Designing a helical minibinder against elongation factor P

A phenylalanine at the start of a β-strand marked the binding site on elongation factor P, a bacterial translation factor, here from Planctomycetota. The minibinder was 63 residues long. All structures and binding outcomes described here were computed, and none was tested by experiment.

Target sequence: MANMKMRDVKVGEAIMYNNEIWVIFDRHEQTRGNLRTYWQVKLKHLERGNVVEQRFSPDDNVEKIMLNRQEYEYLYKDGDMFVVMDPKTFEQTFVSETLVPEAQRGFMVPNMKLSLLKIEERVVQVELPLVIEVDVIDAPEGARGDTATSVTKLATIETGAEVRVPGHIRKGDKIKIRTEDGEFRGRVGQ

Starting binder sequence: DIAEAFAELTEEDREKLLRFIRAFLRRLREMGGDFRRLAEEQREQFIRQLRAFLERVRRRRRD

Predicted starting complex, target first:
Amino acid sequence: MANMKMRDVKVGEAIMYNNEIWVIFDRHEQTRGNLRTYWQVKLKHLERGNVVEQRFSPDDNVEKIMLNRQEYEYLYKDGDMFVVMDPKTFEQTFVSETLVPEAQRGFMVPNMKLSLLKIEERVVQVELPLVIEVDVIDAPEGARGDTATSVTKLATIETGAEVRVPGHIRKGDKIKIRTEDGEFRGRVGQ
Amino acid sequence: DIAEAFAELTEEDREKLLRFIRAFLRRLREMGGDFRRLAEEQREQFIRQLRAFLERVRRRRRD
Repeated sequence: MANMKMRDVKVGEAIMYNNEIWVIFDRHEQTRGNLRTYWQVKLKHLERGNVVEQRFSPDDNVEKIMLNRQEYEYLYKDGDMFVVMDPKTFEQTFVSETLVPEAQRGFMVPNMKLSLLKIEERVVQVELPLVIEVDVIDAPEGARGDTATSVTKLATIETGAEVRVPGHIRKGDKIKIRTEDGEFRGRVGQ
Repeated sequence: DIAEAFAELTEEDREKLLRFIRAFLRRLREMGGDFRRLAEEQREQFIRQLRAFLERVRRRRRD
């Protein structure tokens, strides 16, 4: 932990705010004439994942929390634990499924890259990639014709989770989805 | 004997082991080598992780 000026904390780093740990998710500068510069900062709560917007002066003192991000490869689930492998050492590490946001657990695709967020030696959160590519294992046959872009349907992806897709998506397609909310982002190979 | 240990695994544990082995082989291929060309440290780490997997399975069976 380190005290520093808000101007010296980067997007992706964490601070203590209201006795909880928040990650700097985004920021933009706001200048009012020639008087003072303020930053509008989006803070993402480390554990809950919610985002709030807060004003800071670049000169505000903040307590920086040292988060270490380390990349792993997801192998499989074993009970209520996700098993991940360090790609350099091949060490397998067990991570509680509770460290993955519940809405994203259905997007844990074997062999995907992910990051473990650590404070010192303790894993405090799992970060999934923003977008993943997944196979569709079941989808209803589309509605009639090429009007499918205005009609959506539920498809089942390789993990068993359901995602809403355009009507032209079929079993066997590989698709891109946003892991935050499962939003369809395109078909792979278009 | 790894072959004997593999044959004694449940189908579920066998699949988990195979996922680990496939991930290792993919990483090995990405590094441009085969197992014989790995640094000694990396080979030892792989063997240690394989043994650790088998021990975890054995402990679950005792419980």

That phenylalanine, the target's F90, was surrounded by binder residues F24 and R27 of helix 2 and Q42 and Q49 of helix 3. Nearby, the binder's F20 lay across the target's L75, M85 and Q92. Salt bridges flanked this center, joining the binder's R26 and R27 to the target's E73, and its K16 and R60 to D78. Each trial edited the parent sequence, meaning the best design up to that point. Edited positions always belong to the binder, and their contact partners to the target.

Trial 1 combined F24→I and R27→E in helix 2 with F53→Q in helix 3, and gave a comparable predicted binder. I24 still touched F90. E27 traded a salt bridge with E73 for one with K113, so either charge had both a partner and a like-charged neighbor there. Q53 hydrogen-bonded to Y76 and Q92, while the binder's Q49 lost its bond to the Q92 backbone. Gains and losses may have canceled, and the parent sequence stayed.

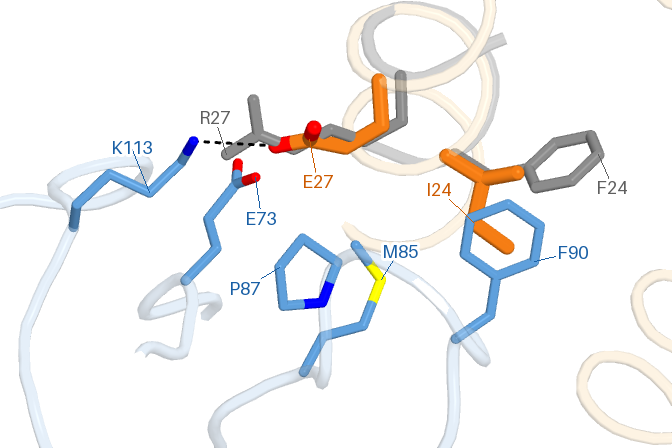
R27→E and F24→I near the target's E73, F90 and K113, with old side chains in gray, new ones in orange and target residues in blue. In every panel, a dashed line is a polar contact in that particular model; some don't hold up in repeat predictions, and the text doesn't count them.

Trial 2 made R19→A, F20→M, F24→P and R27→K, all in helix 2. The variant was a poorer predicted binder and could not be placed reliably on the target. The original residues had covered P110, L75, M85 and F90. Proline in mid-helix was a plausible cause, although the other edits could have contributed.

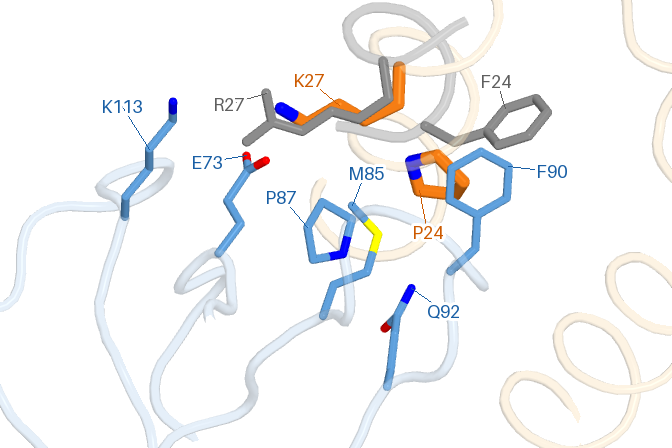
R27→K and F24→P beside the target's E73, P87 and F90.

In trial 3, R19→H in helix 2 and Q42→L, E44→Q and Q49→E in helix 3 produced a better predicted binder. R19 had touched only P110, whereas H19 also reached L75 and hydrogen-bonded to N111 through both side chain and backbone. L42 added T89 to its F90 contact, placing a nonpolar group beside the aromatic ring. E49 left F90 but kept the bond to the Q92 backbone, and position 44 remained out of contact. The credit could not be divided, and all four edits entered the parent sequence.

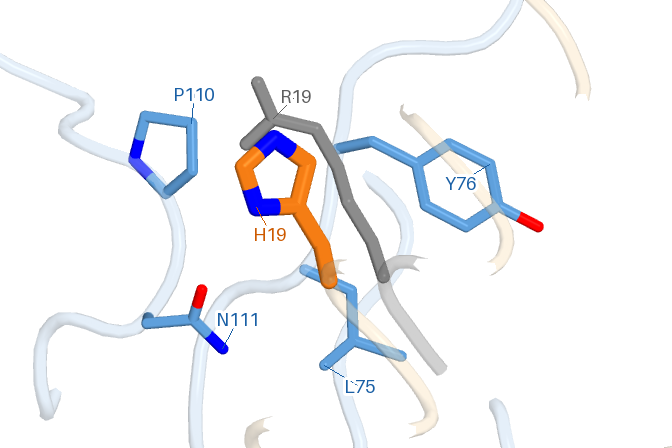
R19→H among the target's L75, Y76, P110 and N111.

Trial 4 introduced K16→E, F20→I and R22→I in helix 2 and E49→H in helix 3, yielding a far poorer predicted binder with no dependable placement. K16 had paired with D78, which a glutamate would be expected to repel. The edits also removed the ring over L75 and M85 and the side chains that bonded to N111 and the Q92 backbone, so several causes were possible.

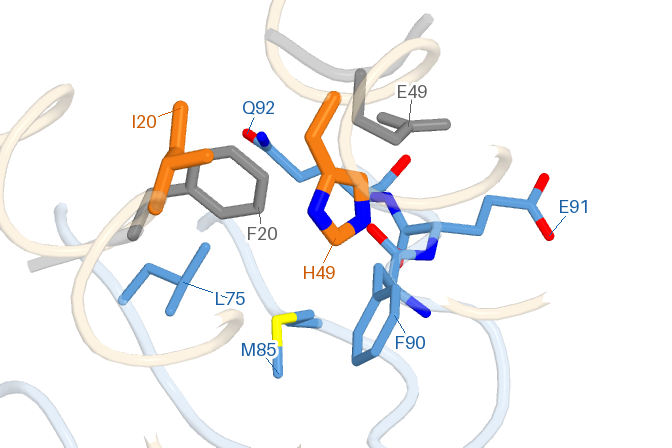
E49→H and F20→I, overlaid on the parent's pose, near the target's L75, M85, E91 and Q92.

The only edit in trial 5 was L38→H, in the loop before helix 3, and it made a poorer predicted binder. L38 had just grazed F90, and H38 made no lasting contact. The binder's Q45 gained T89 while its E49 lost packing against Q92. These small shifts did not clearly explain the result, though the leucine may have supported the binder's own fold.

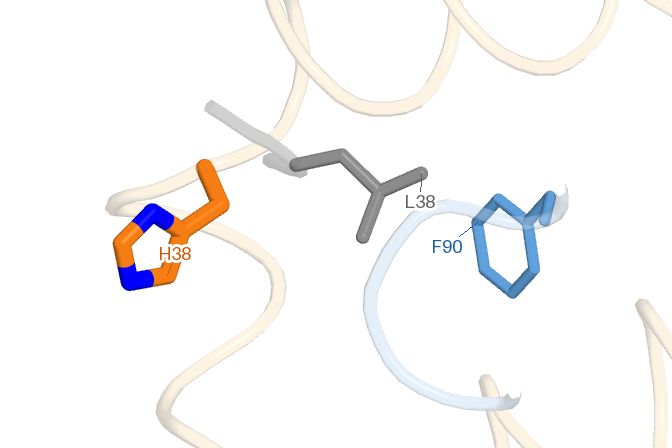
L38→H near the target's F90.

Trial 6 tested H19→I in helix 2, and the variant was an equally good predicted binder. Isoleucine gave up P110 and the hydrogen bonds to N111, but kept L75 and gained Y76. Nonpolar packing apparently could stand in for the polar contacts at this edge of the site. The parent sequence retained H19.

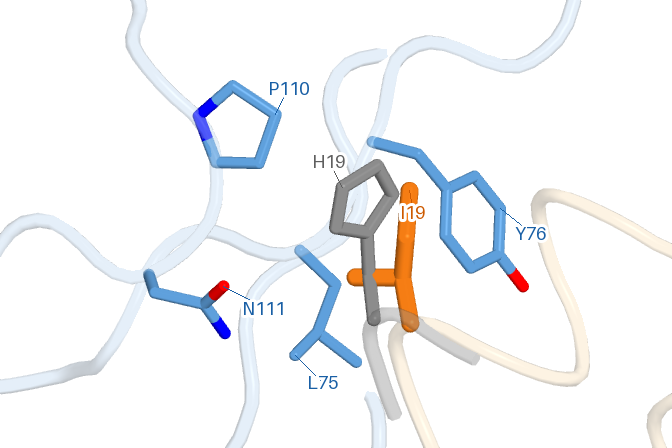
H19→I beside the target's L75, Y76, P110 and N111.

With Q45→N in helix 3, trial 7 gave a better predicted binder. Glutamine had only brushed T89 and E91. Asparagine, shorter by a methylene group, hydrogen-bonded to the T89 backbone and rested against E91, and the binder's R48 gained a salt bridge with E91. The shorter amide seemed to match the distance to the target's backbone, and it was carried forward.

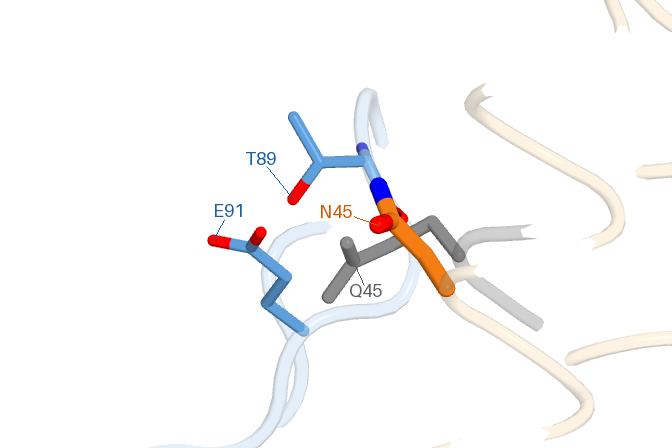
Q45→N next to the target's T89 and E91.

Trial 8 changed one residue of helix 3, E49→I. The result was a much poorer predicted binder, whose position on the target was uncertain. Glutamate had lain along E91 and Q92 and bonded to the Q92 backbone, a bond the original glutamine had also made. Isoleucine's branched, nonpolar side chain cannot do this, and may have left a polar group of the strand without a partner.

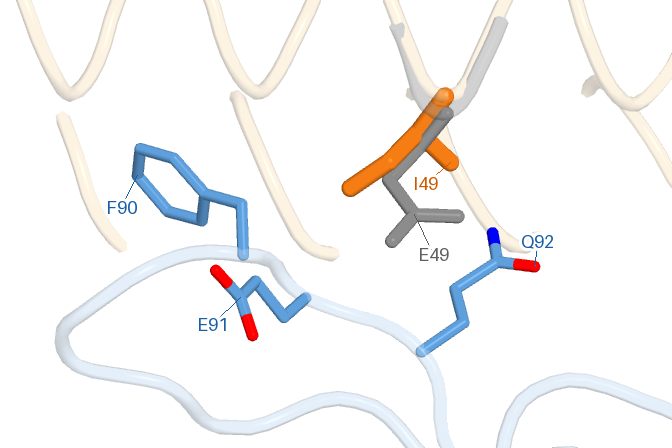
E49→I facing the target's F90, E91 and Q92.

Trial 9 joined R26→K and R27→Q in helix 2 to L42→H and E49→P in helix 3, and a far poorer predicted binder emerged. K26 preserved the salt bridge with E73, and Q27 kept P87 and F90 while bonding to E73. However, H42 lost F90, P49 lost E91 and the Q92 backbone bond, and the binder's R48 no longer paired with E91. The damage therefore probably lay in helix 3, which proline could also have distorted.

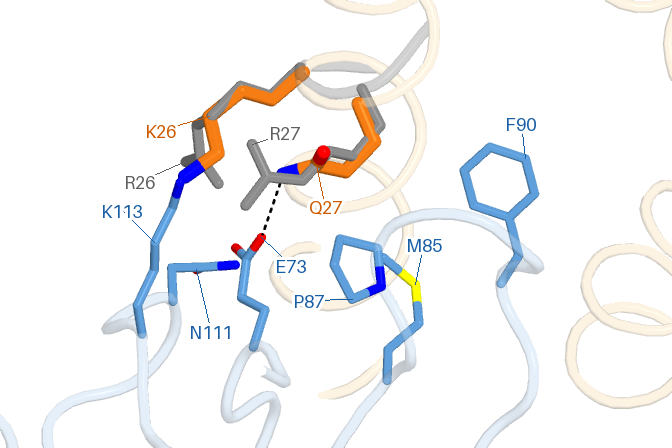
R27→Q and R26→K near the target's E73, P87 and F90.

F20→L and R26→M in helix 2, with F53→P in helix 3, made the variant of trial 10 a much poorer predicted binder. No reliable complex was obtained. Leucine offered less surface to L75, M85 and Q92, methionine could not form a salt bridge with E73, and a helix-breaking proline replaced the ring against Y76. Their separate effects remained unknown.

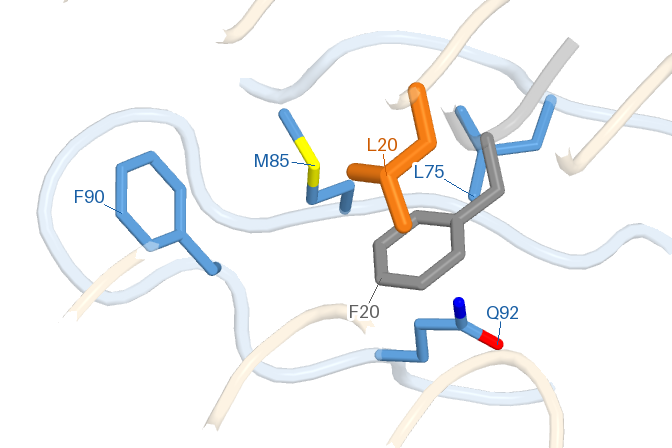
F20→L, overlaid on the parent's pose, among the target's L75, M85, F90 and Q92.

Trial 11 brought together K16→E in helix 2 and N45→S, F53→I and R56→L in helix 3. This was a far poorer predicted binder, again without a trustworthy placement. The edits reversed the charge facing D78, shortened the side chain bonded to the T89 backbone, and replaced both the ring and the hydrogen bond that F53 and R56 had offered Y76. Weakening both the Y76 and T89 ends of the site may have been too much.

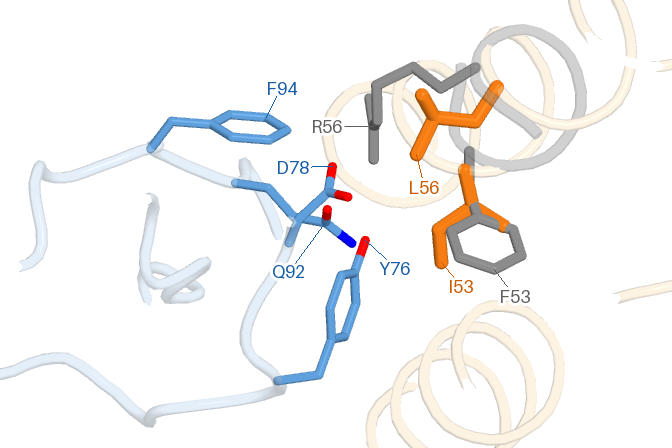
R56→L and F53→I, overlaid on the parent's pose, near the target's Y76, D78, Q92 and F94.

Trial 12 placed R26→S, R27→Y and L28→V in helix 2 and gave a predicted binder on a par with the parent sequence, which was kept. S26 lost the salt bridge with E73, Y27 covered P87 and F90 as arginine had, and neither residue at position 28 held a contact. The bridge thus appeared dispensable, at least alongside these other edits.

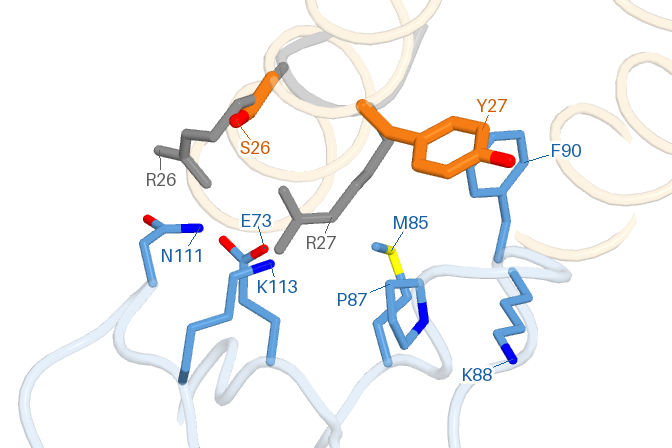
R27→Y and R26→S near the target's E73, P87 and F90.

In trial 13, N45→R alone in helix 3 made a much poorer predicted binder. Arginine touched T89 but lost the backbone hydrogen bond and the E91 contact, despite its complementary charge. Neighboring binder residues also lost partners: L42 left T89, R48 left E91, and E49 shifted its packing from Q92 to F90. Together with the earlier glutamine, this suggested that long side chains fitted poorly here.

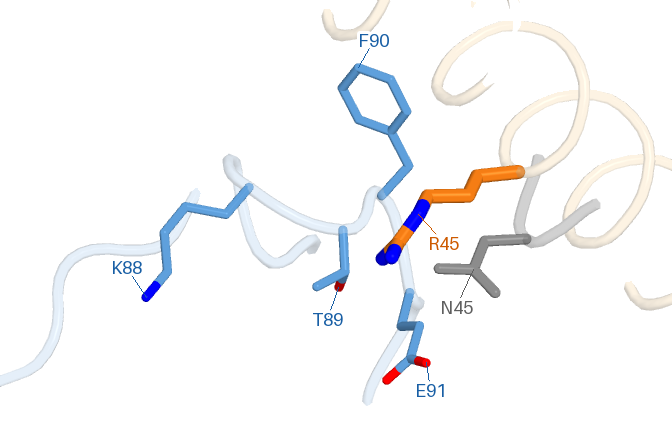
N45→R beside the target's K88, T89, F90 and E91.

Trial 14 combined I2→L in helix 1, R27→Q in helix 2 and E40→P in helix 3. It delivered a better predicted binder, which became the parent sequence. Q27 touched P87 and F90 just as arginine had, and positions 2 and 40 stayed clear of the target, so the contacts did not account for the gain. Removing a positive charge near K113 may have helped, as may proline near the start of a helix, where it is usually well tolerated.

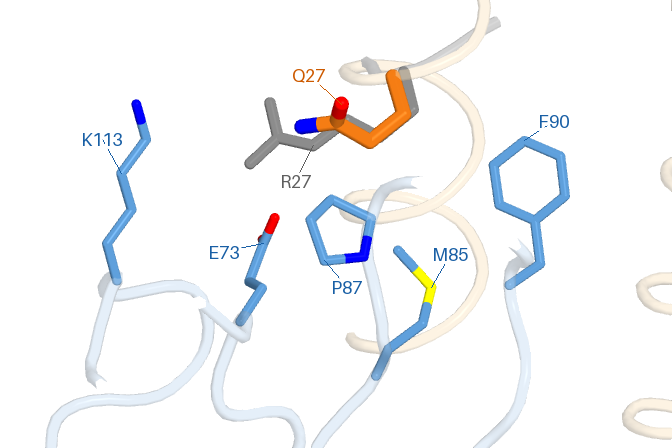
R27→Q among the target's E73, P87, F90 and K113.

Trial 15 made E11→P and R22→I in helix 2 and F53→D in helix 3, producing a poorer predicted binder. P11 lay off the interface, I22 gained contact with N111, and D53 added a hydrogen bond to Y76. Yet the binder's K16 lost its salt bridge with D78, and its N45 lost E91. The new carboxylate may have disturbed the charge pairing around D78, though no trial tested it alone.

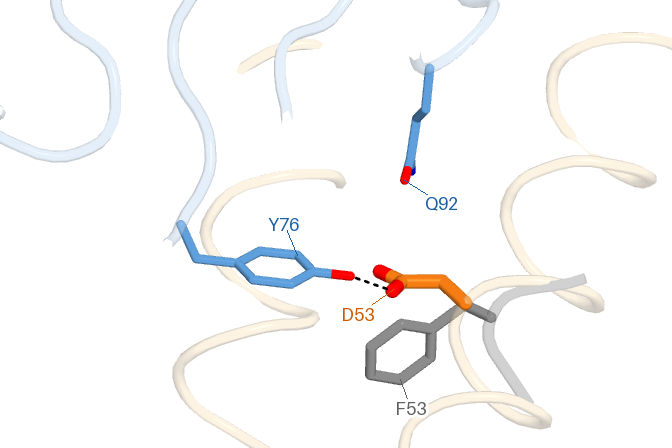
F53→D next to the target's Y76 and Q92.

Three edits in helix 3, L42→K, F46→I and R56→Y, gave a far poorer predicted binder in trial 16. K42 only skimmed K88 and F90, replacing leucine's nonpolar contact with a charge near a target lysine. Y56 left Y76 and F94 to bond with D78. I46 made firmer contact with F90, but the binder's M31 lost that ring and its N45 lost E91. Disrupted packing around F90 was one likely contributor.

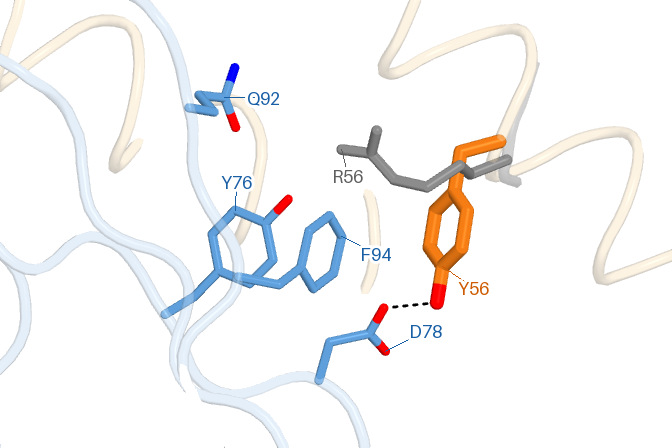
R56→Y near the target's Y76, D78, Q92 and F94.

Trial 17 introduced H19→F and F24→W in helix 2 and L42→F in helix 3, and the variant was a much poorer predicted binder. F19 kept P110 and the backbone bond to N111 but lost L75 and the side-chain bond. W24 and F42 both touched F90, while F42 lost T89 and the binder's M31 and N45 lost F90 and E91, respectively. The larger rings may have crowded the space around F90.

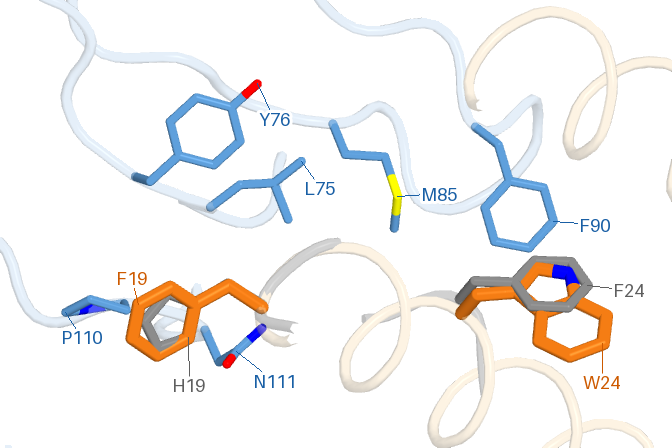
H19→F and F24→W near the target's L75, F90, P110 and N111.

Trial 18 paired A23→L in helix 2 with F53→L and R56→A in helix 3. It gave a far poorer predicted binder that could not be positioned with any certainty. A23 had sat against E73 and M85, where leucine may not have fitted. The other edits removed the side chains that engaged Y76 and F94, which offered an equally plausible explanation.

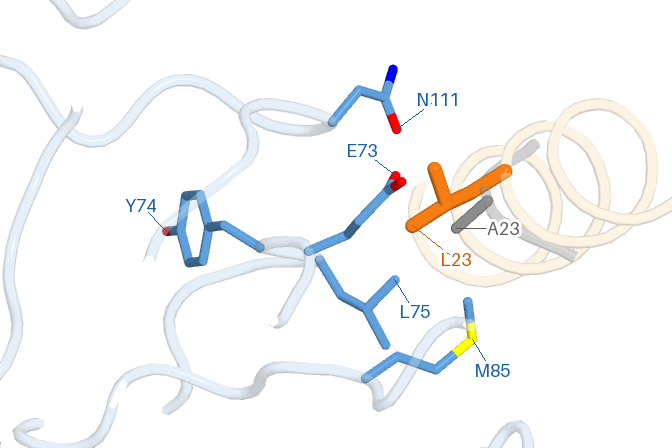
A23→L facing the target's E73, L75 and M85.

The best design overall came from trial 14. It carried I2→L, R19→H, R27→Q, E40→P, Q42→L, E44→Q, Q45→N and Q49→E, and was a far better predicted binder than the starting design, with a confidently modelled interface.

Final binder sequence: DLAEAFAELTEEDREKLLHFIRAFLRQLREMGGDFRRLAPELRQNFIRELRAFLERVRRRRRD

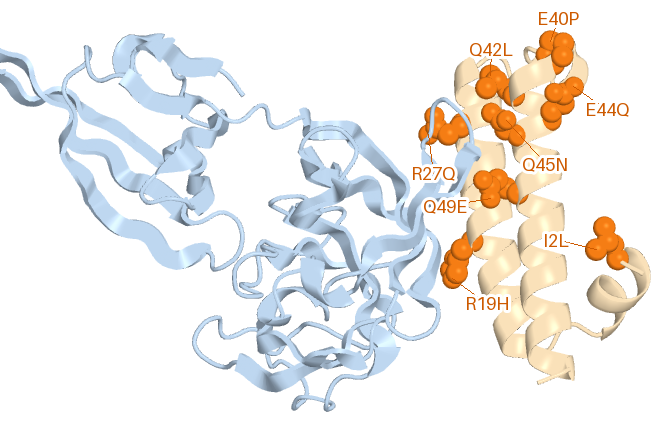
The final complex, with the target in pale blue, the binder in pale orange and side chains that differ from the start as orange spheres.

The predictions favored a binder that enclosed the target's F90 with F24, Q27, M31 and L42, and covered L75 and M85 with F20 and the small A23. Along the target's T89 to Q92, they favored polar side chains able to bond to the backbone: a short amide at position 45, and glutamate or the similarly shaped glutamine at 49. Single edits supported these two positions most directly. The binder's K16 and R60 complemented D78, while F53 and R56 engaged Y76, although none of these was tested alone. Position 19 accepted histidine or isoleucine, and positions 26 and 27 tolerated uncharged residues. The predictions argued against arginine at 45, isoleucine at 49 and histidine at 38. Less certainly, because the edits came in groups, they disfavored mid-helix prolines, an acid at 16, smaller residues at 20, and extra bulk or positive charge where position 42 met F90.